# Nanobody variants against UPF0102 protein HUU48_11065

The target was the UPF0102 protein HUU48_11065 from Bacteroidota.

Target sequence: MAKHNTLGLRGEILAQRFLMGKGYNILATNWRLQKFELDIVAEYMNELVVVEVKTRSTRHFGDAQLMVSEKKQQHLVNGAQAYIEAYQIELPCRFDIISIYPNENNRVEHFENAFGPQW

Starting nanobody, numbered sequentially along the chain: QVQLVESGGGLVQPGGSLRLSCAASGSDSSIDTTGWYRQAPGKQRELVAHISRRGNTGYADSVKGRFTISRDNAKNTVYLQMNSLKPEDTAVYYCNEFRFKRVSPGSDTYLVEDSWGQGTQVTVSS

Backbone model:
Amino acid sequence: MAKHNTLGLRGEILAQRFLMGKGYNILATNWRLQKFELDIVAEYMNELVVVEVKTRSTRHFGDAQLMVSEKKQQHLVNGAQAYIEAYQIELPCRFDIISIYPNENNRVEHFENAFGPQW
Amino acid sequence: QVQLVESGGGLVQPGGSLRLSCAASGSDSSIDTTGWYRQAPGKQRELVAHISRRGNTGYADSVKGRFTISRDNAKNTVYLQMNSLKPEDTAVYYCNEFRFKRVSPGSDTYLVEDSWGQGTQVTVSS
């Protein structure tokens, strides 16, 4: 064993492990089609869950949707639609945010249903 | 407080098989995952496979179809069945458990606790 644990946690891996631990079925990671990119696509309790992973230095104390710009939110909604069409998904879709704070021992926040098409 | 004990490594010829075991002690948690990582000389440690307590699995592309991760919850043990081994699979294999606990009841915030085993050597050579 090294003198101290030198393994770092990558935010995307930590988020995947976290979601799996909560019972999510991971369908895709770093999914790309044309200009669309989705960090994590999962299934949970009969929903398609698109998860945006944010690595942050300080915690956000306001509305979770402010962590992702309106332009980015729309881009993610469009990307989720592309995923749904490509794989013939028949589940309702929801959008989550996972924030990871490396400077706070990789503290993890999970904001379920943080934004959606009707906002 | 979780102790992880790996076993099952060794020397094997290409095309052979090995079964790694990771036995854990300590209390159960509904939000945890166990993973196998490997580290070859001069390379960064990489995730090979992971499994949740509920049985959800994930694999690195390089091992899909050849490796199978499974768990026996009664024995608190996670297995990695490694088939069709290649020289490229030579590495020290580490067992790891991540546990996520809410900071307080109802919180959306979790703290991460992780445990690592000491590793077991797998060598695939002709």

All structures and outcomes described here were predicted computationally, and none was measured in an experiment.

## S104R/D114E

The CDR3 pair S104R/D114E ranked higher than the starting design and became the baseline. Binder position 104 made no stable contact as either serine or arginine. Binder D114 had only grazed target N5, and the longer glutamate also brushed target H4 and L9, while binder V112 left target L14. These faint contacts did not explain the gain.

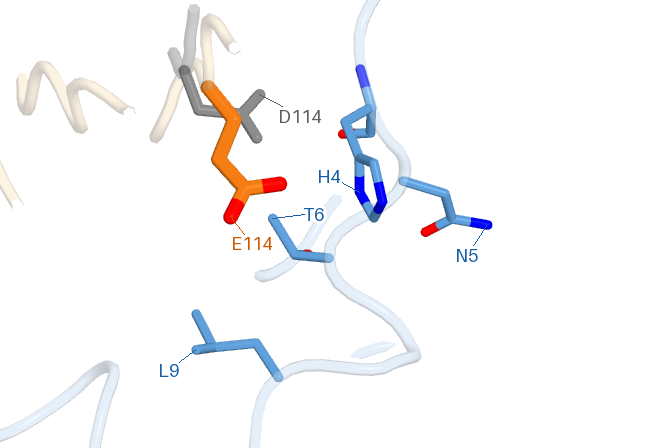
D114E is shown near target H4, N5, T6 and L9, with the old side chain gray, the new one orange and target residues blue. Throughout, dashed lines are the polar contacts of just the one model drawn; the text follows the consensus of the predictions, so the two can differ.

## I31R/G35Q/T57V

Predicted affinity was far lower for I31R/G35Q/T57V. Binder I31 had rested against target G21, where the absence of a side chain lets a nonpolar group approach the helix, and arginine lost that contact. Binder V57 gave up a slight touch on target M20. The new Q35 hydrogen-bonded to target R17, but binder T33 and Y37 lost their bonds to the same arginine, suggesting that glutamine had displaced its existing partners.

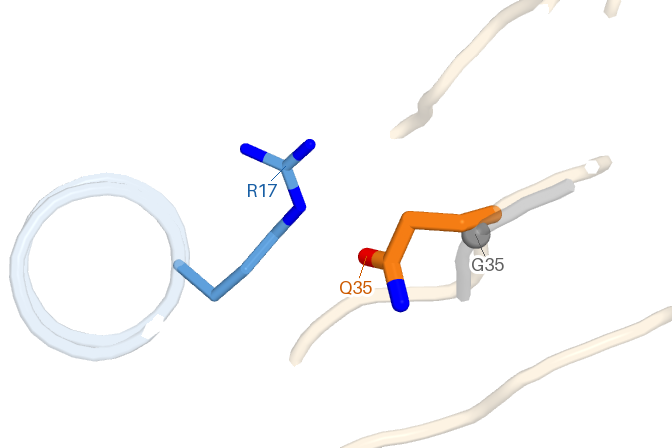
G35Q is shown beside target R17.

## D32R/T109I

D32R/T109I ranked below the baseline. Binder residue 32 only skimmed target G21 in either form. In CDR3, I109 kept the threonine's contacts with target R107 and E109 and added R59, but had no hydroxyl to bond with E109. The backbone hydrogen bond between binder D108 and target H110 also disappeared, as did the contact of binder H50 with target R17. Poorer pairing along the target strand may have contributed.

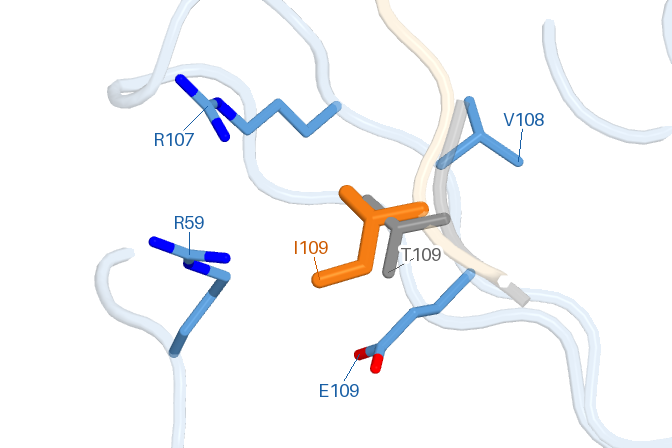
T109I is shown with target R59, R107, V108 and E109.

## T33V/N96Q/L111M

The predicted effect of T33V/N96Q/L111M was positive, and all three replacements were carried forward. In CDR1, V33 still lay against target R17 and M20, though without the threonine's hydrogen bonds to R17. Binder position 96 also lost its bond to that arginine, and position 111 traded target R107 for N105. Elsewhere, binder R54 gained a hydrogen bond to the backbone of target K22, while binder F100 left target L14.

Those bonds to target R17 were evidently dispensable here. Valine may have suited the methionine and the aliphatic stem of the arginine, although its share of the gain could not be separated.

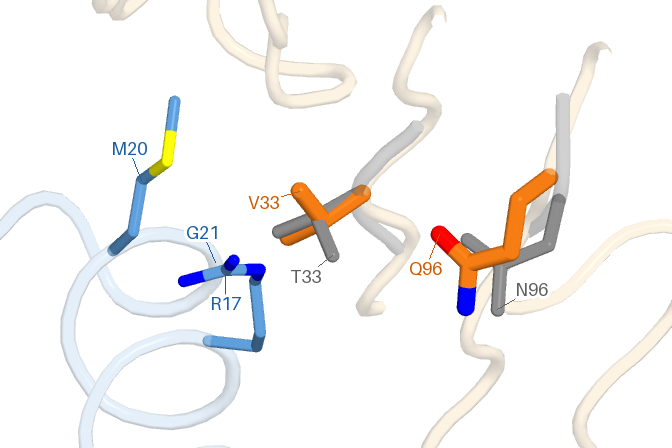
T33V and N96Q are shown with target R17, M20 and G21.

## I31V/E114D

I31V/E114D ranked far worse than the new baseline. Each side chain was only one carbon shorter, yet binder V31 no longer reached target G21, and D114 lost the salt bridge that E114 made with target R10 in this baseline. Binder F100 and V112 also came away from target V108 and N106, respectively. Reach probably mattered at one or both of the shortened positions.

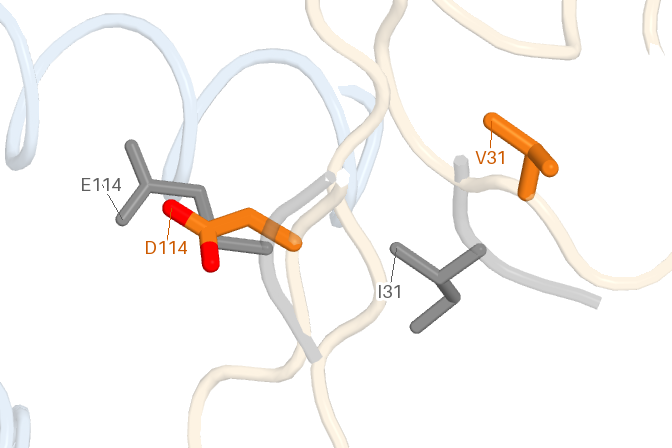
I31V and E114D are shown with the old binder laid onto the new pose and no target residue close enough to draw.

## I31T/T57I

With I31T/T57I, predicted affinity was lower. The smaller, more polar T31 lost target G21, whereas binder residue 57 stayed at the fringe of target M20. Binder V33, H50 and F100 all withdrew from target R17. New contacts did not make up the difference: binder Q96 bonded to target R17, and binder F98 and F100 met target F18 and G21, respectively. Losing I31 again looked the likelier cause.

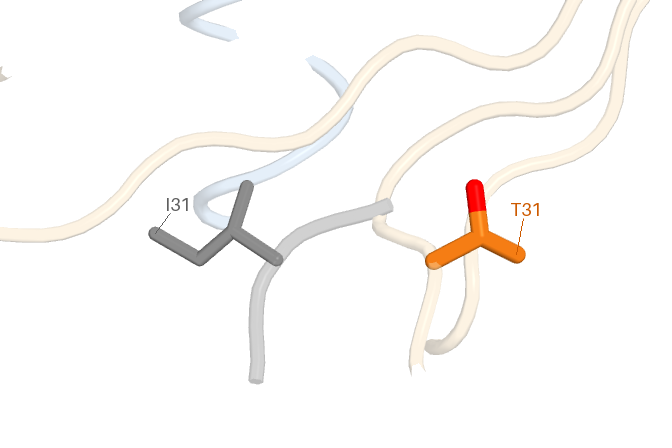
I31T is shown with the old binder laid onto the new pose and no target residue within drawing distance.

## I51L/T109S/V112I

The variant I51L/T109S/V112I ranked worse. Binder residue 51 remained marginal to target M20. S109 replaced the threonine's packing against target R107 and E109 with a hydrogen bond to R107, and I112 moved from target N106 to L14 and V108. Binder F98 and F100 gained helix contacts, but binder I31, H50 and R54 lost their respective links to target G21, R17 and the K22 backbone. Chemically conservative replacements thus seemed able to disturb contacts in other parts of the interface.

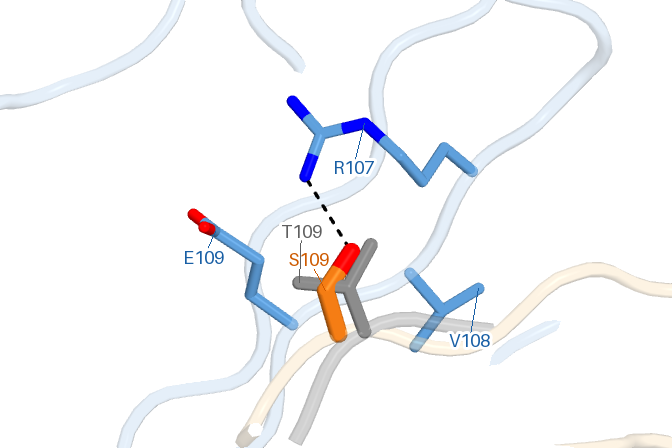
T109S is shown with target R107, V108 and E109.

## S52T/F100S

S52T/F100S had a negative predicted effect. The ring of binder F100 had spanned target R17 and F18 on the helix and V108 on the strand, and serine retained only F18. In CDR2, T52 made less contact with target M20 than serine had. The pose shifted, with binder I31 losing target G21 and binder V33 and H50 losing target R17, although other contacts formed. Removing a ring that bridged helix and strand plausibly drove the rearrangement.

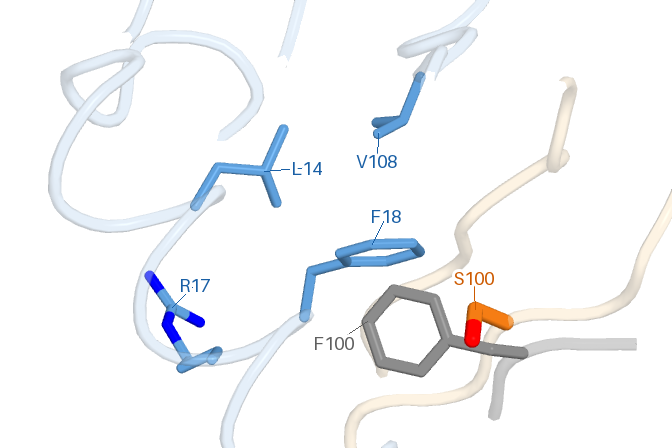
F100S is shown with target L14, R17, F18 and V108.

## V33H/H50T/S52I

V33H/H50T/S52I ranked far lower, and the binder could not be placed reliably. In the baseline, all three positions had touched target M20, with binder V33 and H50 also meeting target R17. Enlarging two side chains while shrinking the third may have spoiled the fit around the methionine, but there were no trustworthy new contacts to confirm this.

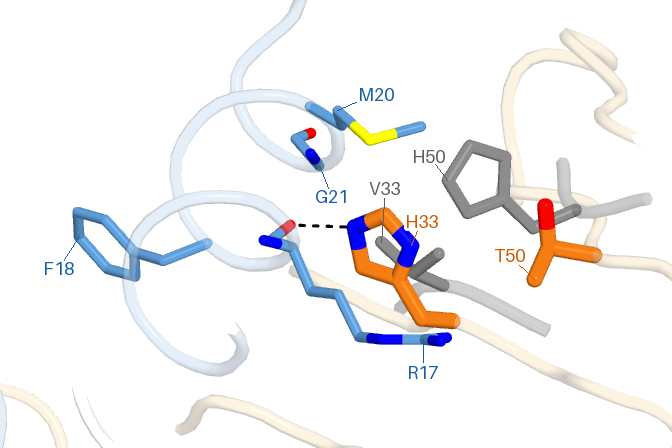
V33H and H50T are shown with target R17, F18, M20 and G21.

## T57A/M111R

T57A/M111R left the ranking about unchanged and was not kept. Binder A57 grazed target M20 much as threonine had. Binder M111 had leaned on target N105, whereas arginine only brushed target R107. Both positions appeared peripheral and fairly tolerant.

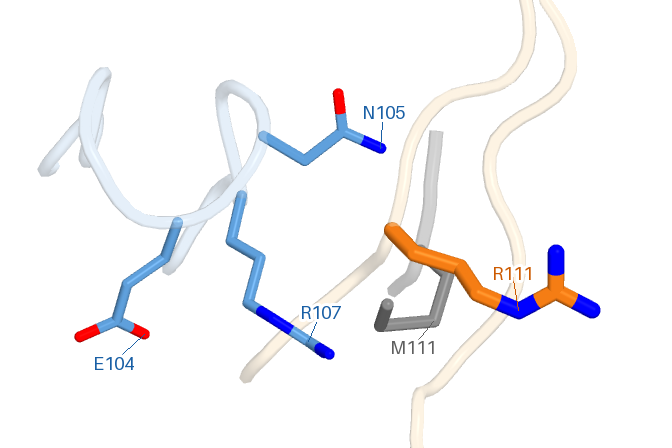
M111R is shown near target E104, N105 and R107.

## D32S/D108P

Predicted affinity was higher with D32S/D108P, which became the baseline. Binder D108 had sat loosely beside the target strand, whereas P108 made a backbone hydrogen bond with target H110 and settled against F111. Proline can accept such a bond through its carbonyl, and its ring may have held CDR3 in a suitable shape.

Binder S32 only skimmed target G21. Binder F100 regained target L14 and binder Y110 bonded to target K22, although binder R102 came near that lysine's like charge. The contacts pointed toward proline, but neither replacement was tested alone.

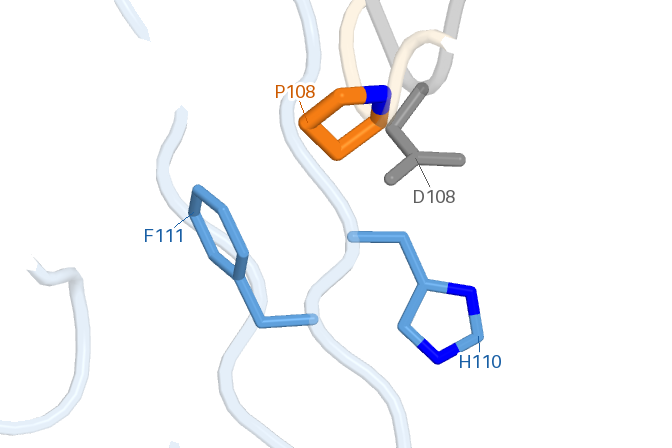
D108P is shown with target H110 and F111.

## R54D/N56L

R54D/N56L ranked about level with the baseline, which was retained. Binder D54 lost the arginine's packing against target K22 and its bond to that residue's backbone, leaving a light touch on target G23. Binder residue 56 moved from target M20 to G23. Either these CDR2 contacts contributed little, or the two effects offset each other.

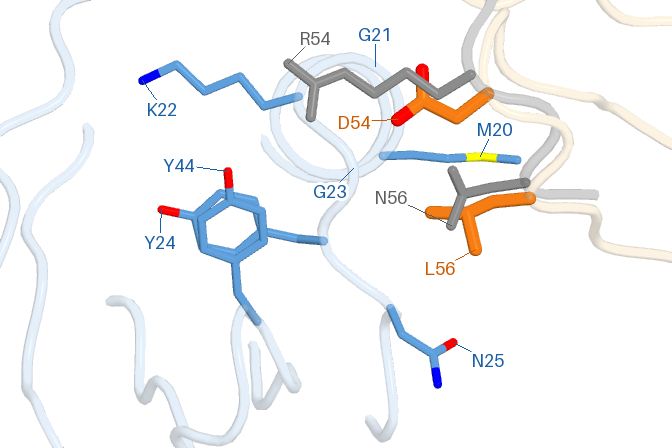
N56L and R54D are shown with target M20 through N25 and Y44.

## R54Y/Y110E

The predicted effect of R54Y/Y110E was strongly negative, and no dependable binding mode emerged. Binder R54 had engaged target K22. Binder Y110 had lain against target F18 and K22, hydrogen-bonded to K22, and paired its backbone with target V108. Glutamate could in principle pair with a lysine, but offers no aromatic surface for F18. Since position 54 had just tolerated a drastic change, Y110E was the stronger suspect.

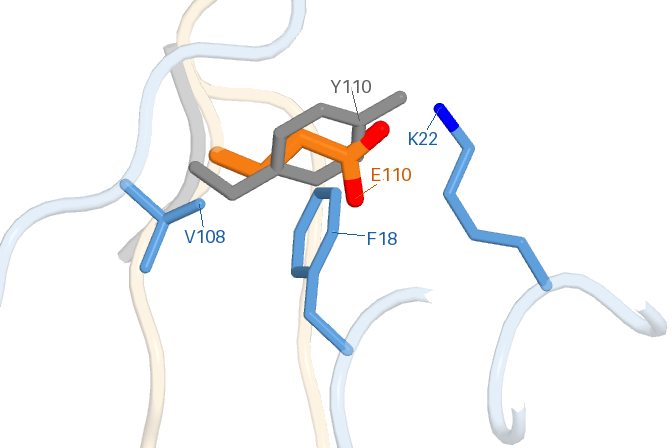
Y110E is shown with target F18, K22 and V108.

## N56W/F98I/Y110G

N56W/F98I/Y110G ranked far worse, leaving the binder's placement uncertain. The variant removed the F98 ring from target L14 and R17 and the Y110 ring from target F18 and K22. It also put a bulky tryptophan where binder N56 had met target M20. Lost aromatic packing was a reasonable explanation, though crowding or the added flexibility of glycine could also have contributed.

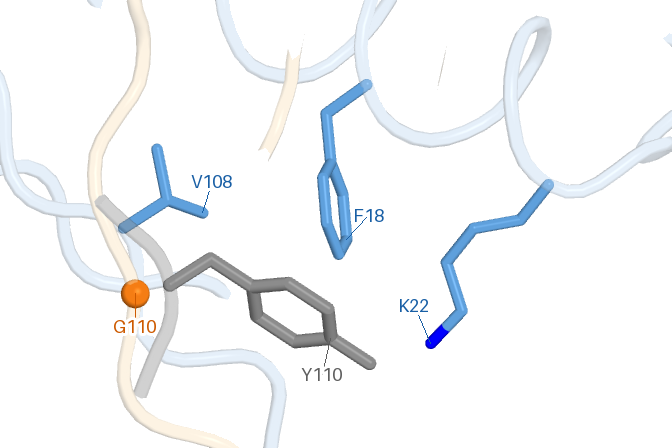
Y110G is shown with target F18, K22 and V108.

## R54Y/R99Q

Predicted affinity was essentially unchanged by R54Y/R99Q, so the baseline stood. Binder Y54 lay along target K22 and G23 without the arginine's hydrogen bond, and binder residue 99 had no lasting contact in either form. Tolerance of R54Y here strengthened the inference that Y110E had caused the large drop when those two were combined.

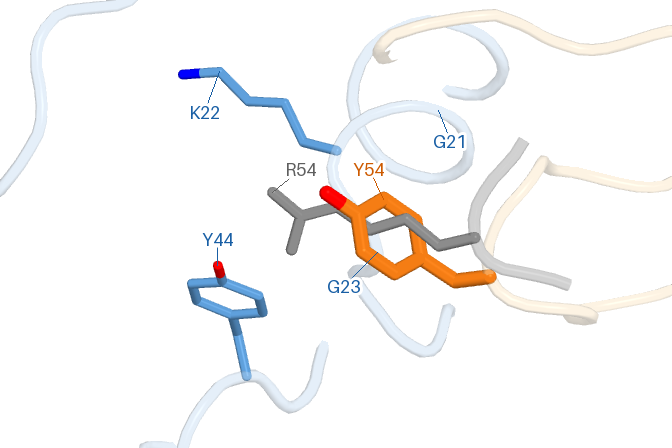
R54Y is shown with target G21, K22, G23 and Y44.

## F98K/Y110E/E114M

F98K/Y110E/E114M ranked far below the baseline and gave no reliable complex. Binder F98 had covered target L14 and R17, so lysine would have brought a positive charge beside a leucine and an arginine. Binder E114 had no persistent contact in this baseline. Because the Y110 ring was also removed, the separate cost of F98K remained unknown.

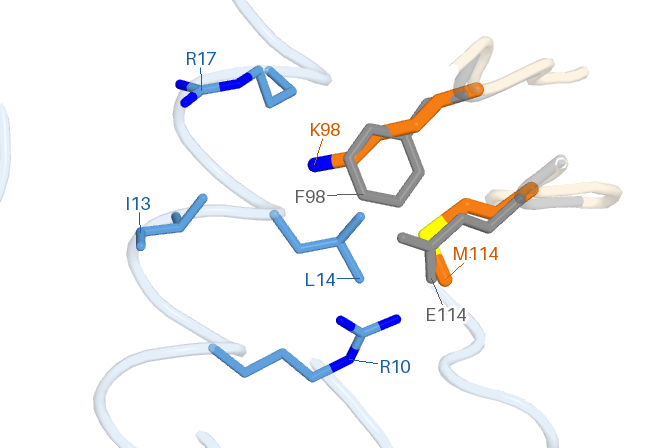
F98K and E114M are shown with target R10, I13, L14 and R17, with the variant laid onto the earlier design's pose.

## The final design and what the predictions favored

The best design carried D32S/T33V/N96Q/S104R/D108P/L111M/D114E. It ranked far better than the start, and its interface was predicted with confidence.

Final sequence: QVQLVESGGGLVQPGGSLRLSCAASGSDSSISVTGWYRQAPGKQRELVAHISRRGNTGYADSVKGRFTISRDNAKNTVYLQMNSLKPEDTAVYYCQEFRFKRVRPGSPTYMVEESWGQGTQVTVSS

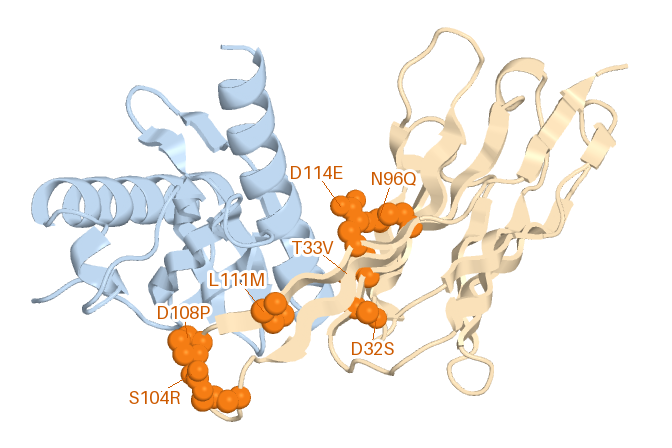
The whole final complex is shown with the target pale blue, the binder pale orange and side chains that differ from the start as orange spheres.

The predictions favored a binder that covered the target helix from L14 to K22 with largely nonpolar and aromatic side chains. That meant binder I31 over target G21 and K22, binder V33, H50 and a small S52 around target M20, and binder F98 and F100 across target L14, R17 and F18. Packing against target R17 appeared sufficient without hydrogen bonds to it.

Along the neighboring strand, the predictions favored backbone pairing of binder P108 with target H110 and of binder Y110 with target V108. Between them, threonine at 109 supplied both packing and a hydroxyl for target E109, while the Y110 ring reached back to target F18 and K22. Binder positions 54, 56, 57, 99 and 111 seemed to allow more freedom.

Since replacements always came in groups, advice on single positions remained an inference. The predictions argued against shortening binder I31 or making it polar, removing the rings at 98, 100 or 110, exchanging T109 for isoleucine or serine, enlarging G35 beside target R17, and reshaping positions 33, 50 and 52 together.